Shaping a minibinder against a carboxymuconolactone decarboxylase family protein

The target was a carboxymuconolactone decarboxylase family protein from Gammaproteobacteria, or possibly one domain of it, and the binder was a three-helix miniprotein of 79 residues. Every structure and binding outcome here came from computation, with nothing measured in the lab.

Target sequence: MSDSKRDQGIARYHEVYCNQLPEPPAEGEDRFFDFMLGSLFGELWSDDTLSIRDRRLLLLGAIAAQGEEMTFSIQAESAYRRGELSPEQLEEAVLFLTQYVGYPRASKLRLTLLGLIDKWRKAAETE

Starting binder: SFRPITKEERETVRRRAKEVIDFYNDVKEEAYDEELDKKVNDAFDDVIDYLNSGDPDEIDYKLAKRKLTRLQYLVLGNV

Predicted complex (target, then binder):
Amino acid sequence: MSDSKRDQGIARYHEVYCNQLPEPPAEGEDRFFDFMLGSLFGELWSDDTLSIRDRRLLLLGAIAAQGEEMTFSIQAESAYRRGELSPEQLEEAVLFLTQYVGYPRASKLRLTLLGLIDKWRKAAETE
Amino acid sequence: SFRPITKEERETVRRRAKEVIDFYNDVKEEAYDEELDKKVNDAFDDVIDYLNSGDPDEIDYKLAKRKLTRLQYLVLGNV
């Protein structure tokens, strides 16, 4: 049972990323990560006003506007593994976002997504 | 100020760095960026080389942790 915003933040951090991320810095080791784990994950991601899925969709929009391919890949993988979004829904989200952020930037995200979908399909075939 | 790393702390820093680089190597397959890859690998090598540079009493814990944090930032800073 979590007794602090930091403990709650660590738990949500692992939940949001389907336990795929390495452990973050310990409390007090770095102020940047302290605010990230305490405030962003311990308060905002932990608040049920928006579901994790809804917050994920907002984040995907922000990432698409920035064109951050690795960050997109991490979010898309997490959304898929948690059952938040299907491969088809992720393709639709990228298509939709392309109309607002532009084709050059979004096409790189689409290529990343197609690679992920291929990876997931191959993994399902070997189960 | 200088604080000698303990043997246990050195192994913990090494393990944490390994976990980060392993995660990065997994995720980069679908989002490869040559510039980021160099920064991440340089940061990883910097941590490992420092940890291996001498006996624990010659290695500053705070500096080892700062080097680890740089690696963590490059991979985890935008999650």

The site combined a proline-rich, acidic target loop, running from Gln20 to Asp30, with helices presenting Phe32, Phe33, Met70, Ile74 and, further along, Thr112 to Leu116. The binder approached it mainly with its first and third helices. Each design was made from, and compared with, the best one so far, called the parent sequence.

The first design combined E19Q, F23Y, V27F and T69K, and the complex was predicted to form far less readily. No reliable pose emerged. In the parent, binder Phe23 lay against target Gln20, Leu21, Pro22 and Ile74, Val27 against Met70, and Thr69 against Asp30 and Phe33, while Glu19 only grazed Pro22. Added bulk or polarity may have disrupted that fit, but no single substitution could be blamed.

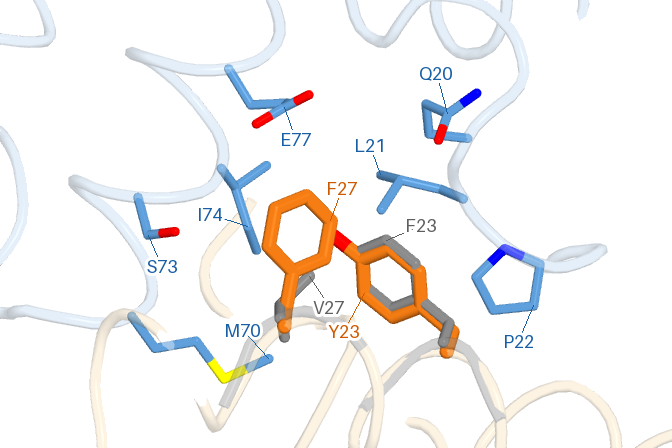
F23Y and V27F near target Gln20 to Pro22, Met70 and Ile74, with old side chains gray, new ones orange and target residues blue. In every panel, a dashed line is a polar contact in that particular model; the description keeps to bonds found in a majority of the models.

With K65S, the binder was predicted to hold the target less firmly. Lys65 had formed a salt bridge with target Glu29, whereas the short, neutral serine found no lasting partner. Binder Arg16 took up a bridge to Glu29, apparently without making up the difference in this setting.

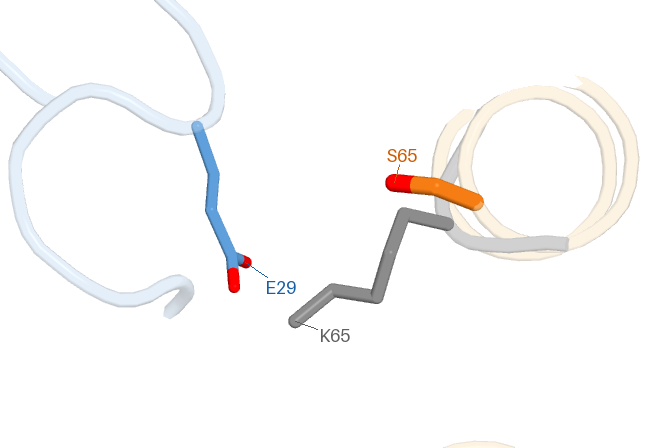
K65S beside target Glu29.

G77D also brought a predicted loss in binding. Gly77, in the binder's tail, had skimmed target Phe32, Phe33 and Met36. Aspartate brushed only Phe32, and binder Gln72 lost Phe33. A charge beside this oily patch was plausibly unwelcome.

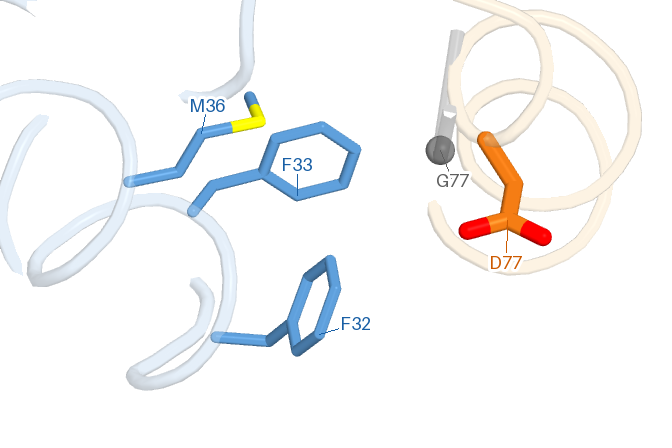
G77D with target Phe32, Phe33 and Met36.

Once V20I was introduced, the modelled binder bound more loosely. Both side chains rested on target Pro22, while elsewhere binder Thr69 lost Asp30 and Tyr73 gained a hydrogen bond to it. The extra carbon may have nudged the pose, though the contacts gave no clear explanation.

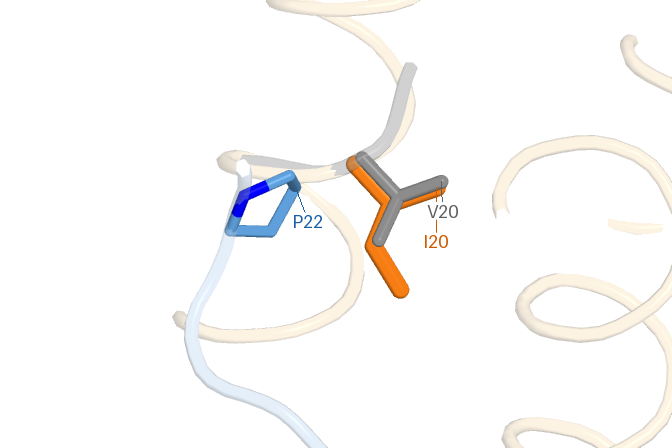
V20I next to target Pro22.

Engineered into the parent sequence, T69V tightened predicted binding. Threonine had touched target Asp30 and Phe33; valine kept Asp30 and met Pro25 instead. Swapping a hydroxyl for a methyl preserves the branched shape and probably suited the nonpolar proline ring. This design became the parent.

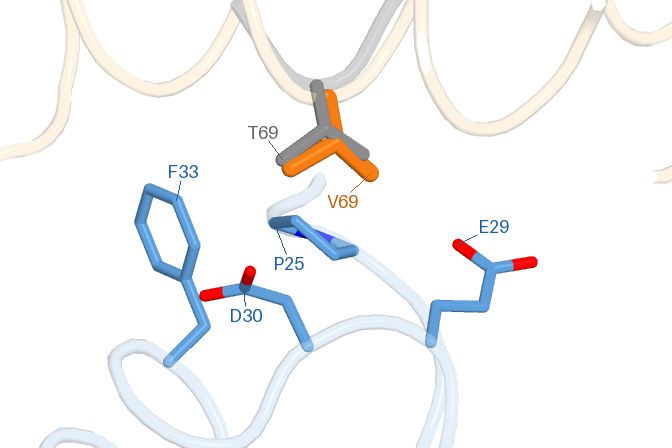
T69V among target Pro25, Glu29, Asp30 and Phe33.

Owing to V69K and Y73N together, the computed complex weakened. Lys69 stayed against target Asp30 but gave up Pro25 and made no salt bridge. Asn73 hydrogen-bonded to Asp30, abandoning the tyrosine's contact with Phe32 and Phe33. The polar pair seemed a poor trade for the lost packing.

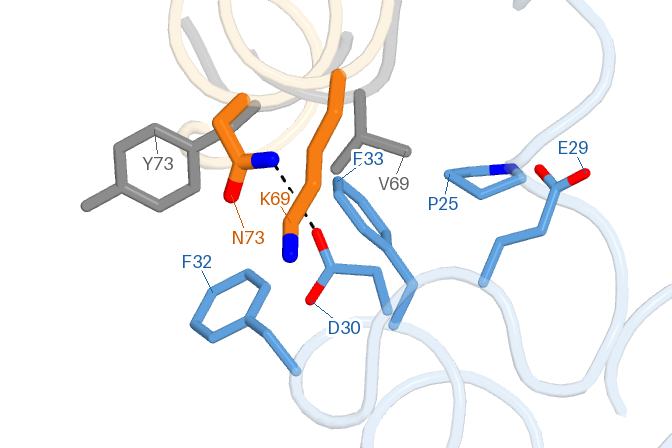
V69K and Y73N with target Pro25, Glu29, Asp30, Phe32 and Phe33.

When K65S was paired with Y73T, the complex was expected to form more readily. This time Ser65 replaced the salt bridge with a hydrogen bond to target Glu29, which binder Tyr61 also engaged. Thr73 only grazed Phe33, so the tyrosine's aromatic contacts were evidently dispensable. K65S alone had lost ground before Val69 was present, suggesting that its effect depended on its neighbors or that Y73T outweighed it. Both substitutions were carried forward.

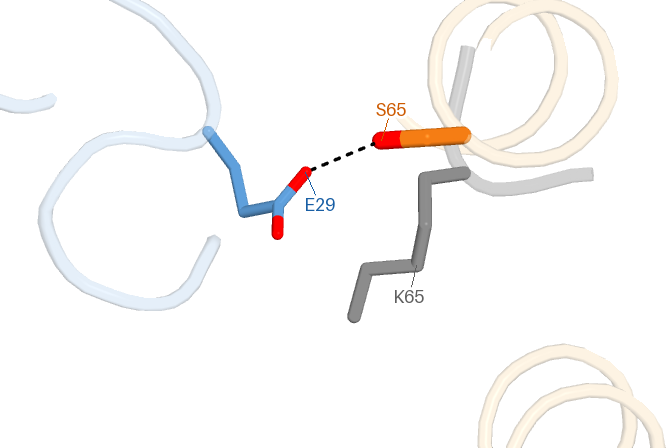
K65S beside target Glu29.

With R14Y and T73R, the binder held the target about as firmly in the prediction. Position 14 stayed out of the interface. Arg73 reached further than threonine, lying against target Phe33 and forming a salt bridge with Asp30, while binder Asn78 lost Thr71. The new charge pair brought no net benefit, and the parent stayed.

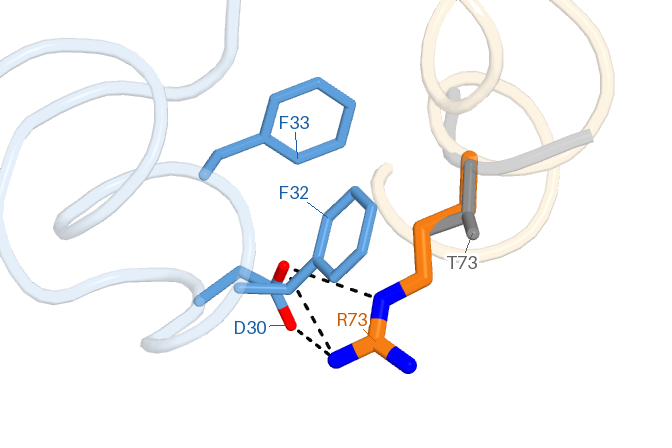
T73R with target Asp30, Phe32 and Phe33.

For L76F with G77F, the predicted consequence was a large loss, and the binder could not be placed with confidence. Leu76 had nestled among target Leu21, Pro22 and Phe33, with Gly77 just short of Phe32, Phe33 and Met36. Phenylalanine matches that surface chemically, but adjacent rings probably needed more room than it offered.

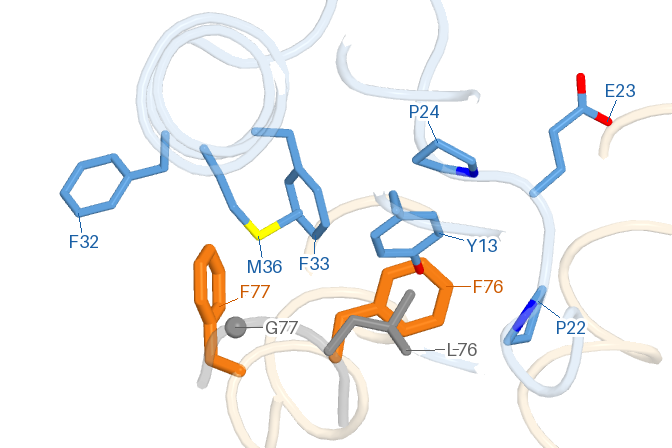
L76F and G77F near target Tyr13, Pro22 to Pro24, Phe32, Phe33 and Met36.

Once F23L, Y24W, A31V and S65R were introduced, the modelled binder bound far more loosely. Leu23 kept target Leu21 and Pro22 but no longer reached Gln20 or Ile74. Trp24 and Val31 retained their predecessors' partners around Met70, and Arg65 touched Glu29 without the serine's hydrogen bond. Binder Val20 and Val27 lost their contacts, hinting that the resized side chains had jointly unseated the first helix.

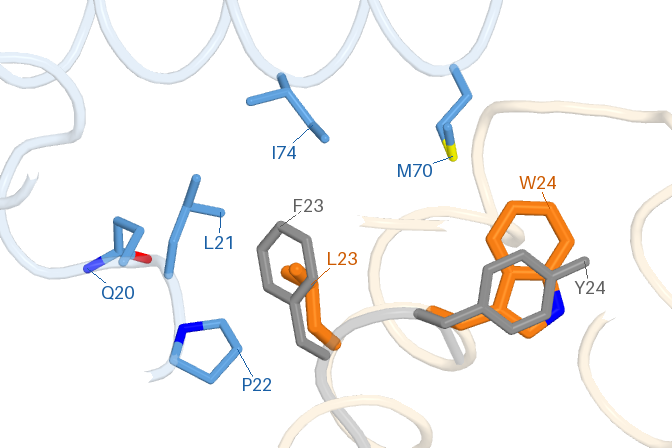
F23L and Y24W with target Gln20 to Pro22, Met70 and Ile74.

Placed in the parent sequence, E30Q preserved predicted binding and was not retained. Like glutamate, glutamine made a backbone hydrogen bond to target Thr112 and lay against Gly115 and Leu116. The negative charge appeared unnecessary.

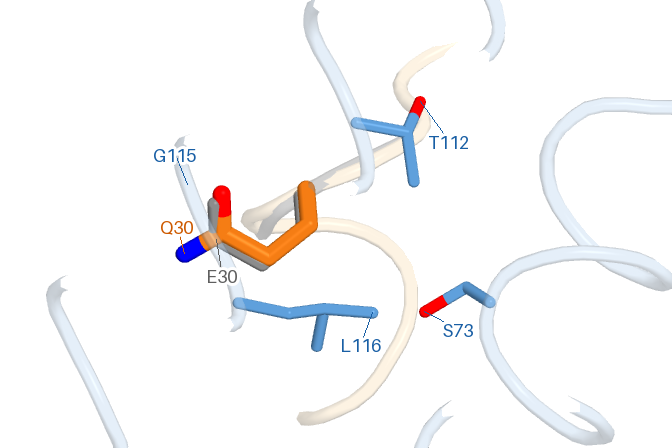
E30Q with target Ser73, Thr112, Gly115 and Leu116.

Owing to E30R and L36M, the computed complex weakened. Arg30 kept the glutamate's contacts and added a hydrogen bond to the backbone of target Gly115, but brought its positive charge close to Lys119. On the binder's second helix, Met36 lost the leucine's hold on target Met70. Repulsion, lost packing or both could have been responsible.

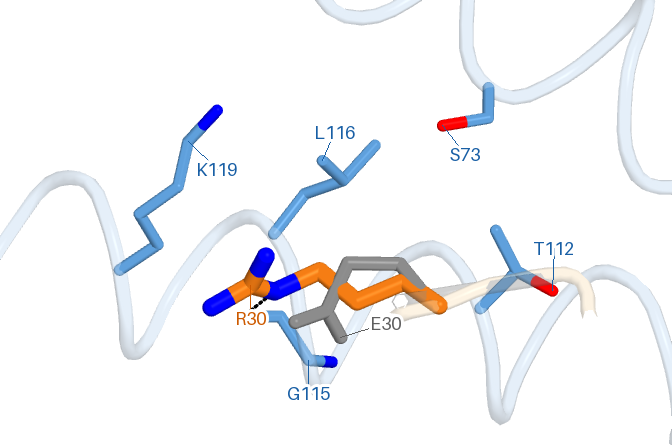
E30R with target Ser73, Thr112, Gly115, Leu116 and Lys119.

When the binder underwent V47T, the complex was expected to form about as readily. Neither side chain at this second-helix position engaged the target, and the parent was kept.

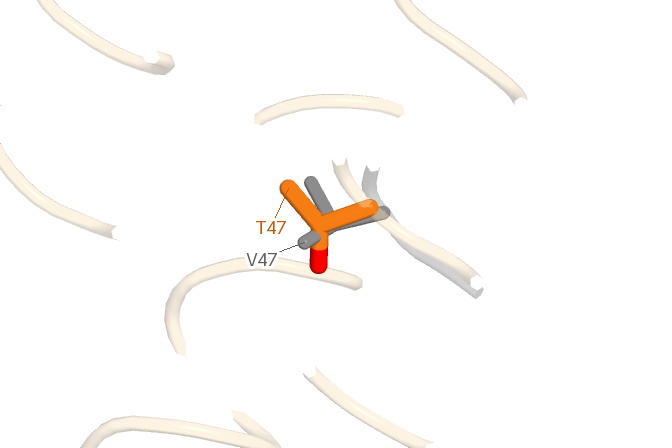
V47T, with no target residue near enough to draw.

With R16D, Y61W, S65G and N78H, the binder was predicted to hold the target far less firmly, and no dependable pose was found. Arg16 had touched target Glu23, Tyr61 and Ser65 had hydrogen-bonded to Glu29, and Asn78 had rested on Thr71. Removing those hydroxyls while turning an aspartate toward an acidic loop was a plausible cause, though the effects could not be separated.

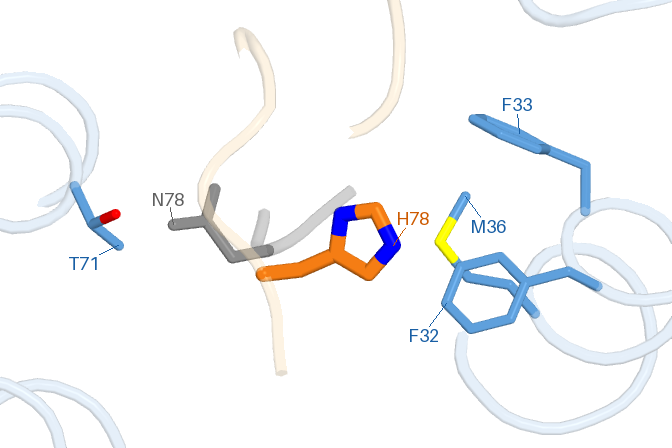
N78H near target Phe32, Phe33, Met36 and Thr71.

E30I made no real difference to predicted binding and was set aside. Isoleucine lay against target Thr112, Gly115 and Leu116 without the earlier backbone hydrogen bond. Nonpolar contact may have compensated at this rather tolerant position.

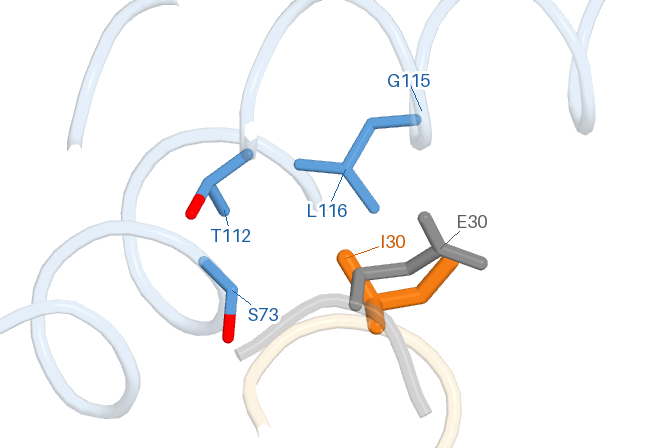
E30I with target Ser73, Thr112, Gly115 and Leu116.

Once T12N, E30T, Q72Y and N78G were introduced, the modelled binder bound more tightly. Thr30 kept the backbone bond to target Thr112 and the contact with Leu116, gave up Gly115 and added a hydrogen bond to Ser73. Tyr72 extended the glutamine's footprint on Pro25 and Phe33 to Pro24, and aromatic rings often sit well against prolines. Asn12, like the threonine, stayed clear of the target, and Gly78 loosened the contact with Thr71. Binder Arg16 moved from Glu23 to a salt bridge with Glu29, as Tyr61 let go. Thr30 and Tyr72 looked the likeliest contributors, but neither was tested alone. The whole set entered the parent.

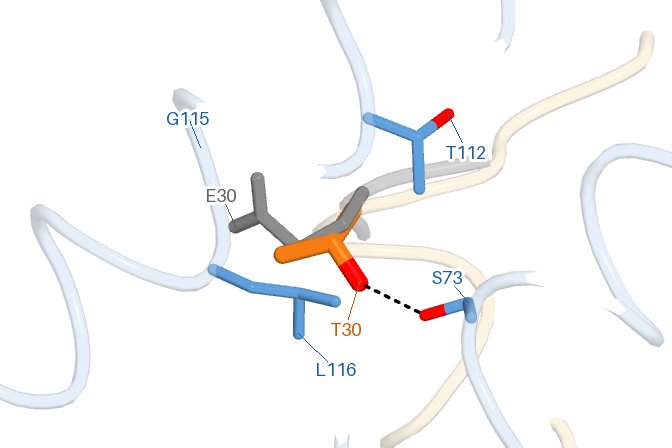
E30T with target Ser73, Thr112, Gly115 and Leu116.

Engineered into that parent sequence, R16K and L76K greatly loosened predicted binding. Lys16 lost the bridge to target Glu29 despite keeping a positive charge. Lys76 hydrogen-bonded to Tyr13 and the Pro22 backbone but surrendered the leucine's contacts with Leu21 and Phe33. Those bonds probably could not repay placing a charge in a hydrophobic pocket, although the lost bridge may also have mattered.

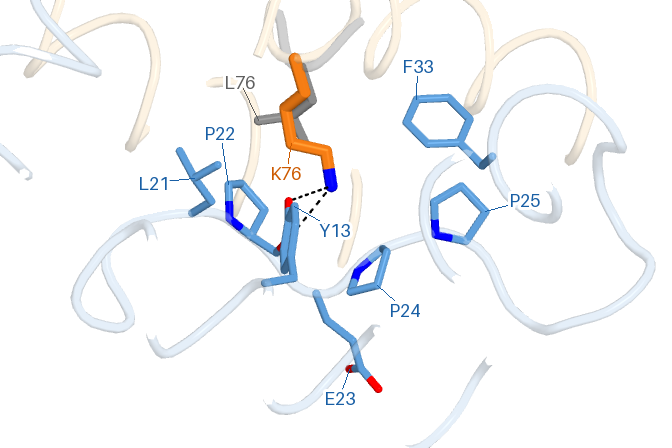
L76K among target Tyr13, Leu21 to Pro25 and Phe33.

Owing to A31G and S65Q, the computed complex weakened. Without the alanine's methyl group, position 31 left target Glu69 and Met70 and merely brushed Thr112. Gln65 still hydrogen-bonded to Glu29 but lost the serine's close packing there, and binder Tyr72 slipped off Pro24. Either substitution could have disturbed the fit.

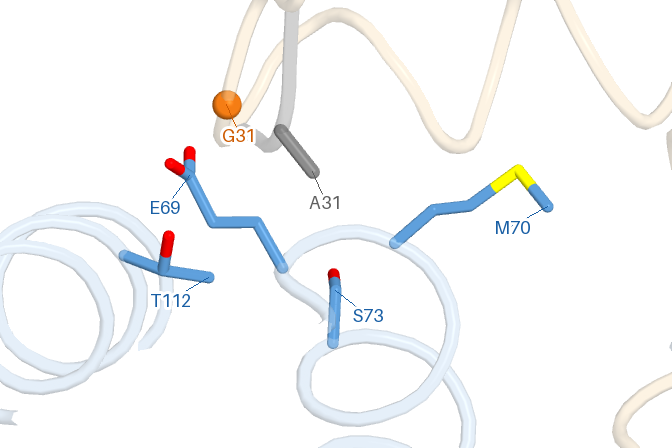
A31G with target Glu69, Met70, Ser73 and Thr112.

When the binder underwent E34P, the complex was expected to form about as readily. Neither residue touched the target, and proline is often tolerated near the start of a helix, as here. The parent was unchanged.

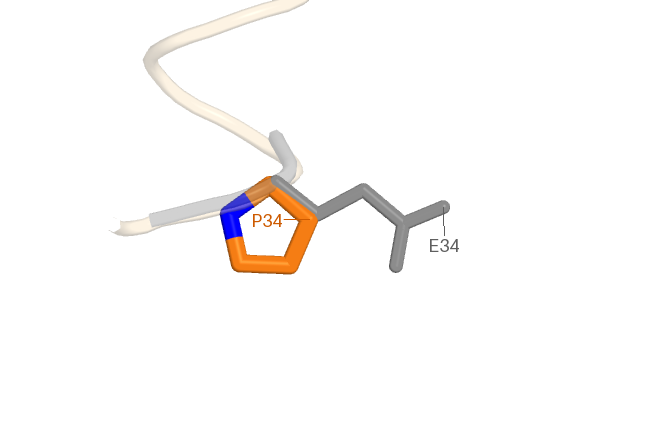
E34P, with no target residue near enough to draw.

The best design overall therefore carried T12N, E30T, K65S, T69V, Q72Y, Y73T and N78G. It was predicted to bind far better than the starting sequence, with a confidently modelled interface.

Final binder: SFRPITKEERENVRRRAKEVIDFYNDVKETAYDEELDKKVNDAFDDVIDYLNSGDPDEIDYKLASRKLVRLYTLVLGGV

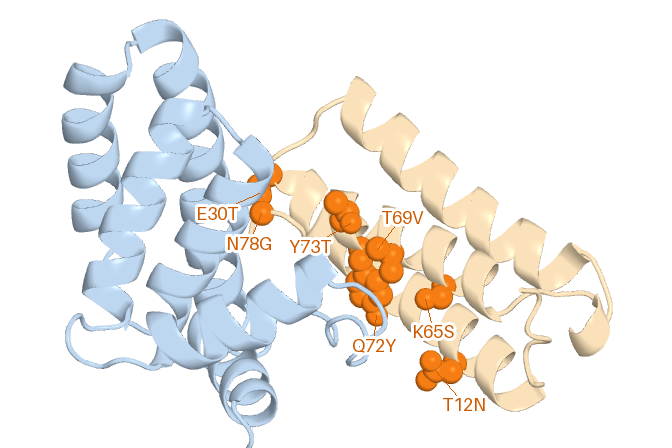
The final complex, with the target pale blue, the binder pale orange and side chains that differ from the start as orange spheres.

The predictions favored closely fitted nonpolar side chains at the center of this site. On the binder, that meant Val20 over target Pro22, Phe23 spanning the loop and Ile74, and Tyr24, Val27, Ala31 and Leu36 around Met70. Leu76 sat among target Leu21, Pro22 and Phe33, with Val79 reaching Tyr17, Leu21, Phe41 and Ile74. Along the loop, the favored design used a compact valine at 69 and an aromatic ring at 72.

At the edges, it paired binder Arg16 and Ser65 with target Glu29, and Thr30 with target Ser73 and Thr112, though serine at 65 depended on context and positions 30 and 73 accepted varied chemistry. The predictions argued against enlarging Val20 or putting aspartate at 77. Less certainly, since these came in combinations, they disfavored lysine at 69 or 76, paired aromatics at 76 and 77, trimming Phe23 or Ala31, replacing Arg16, and a positive charge near target Lys119.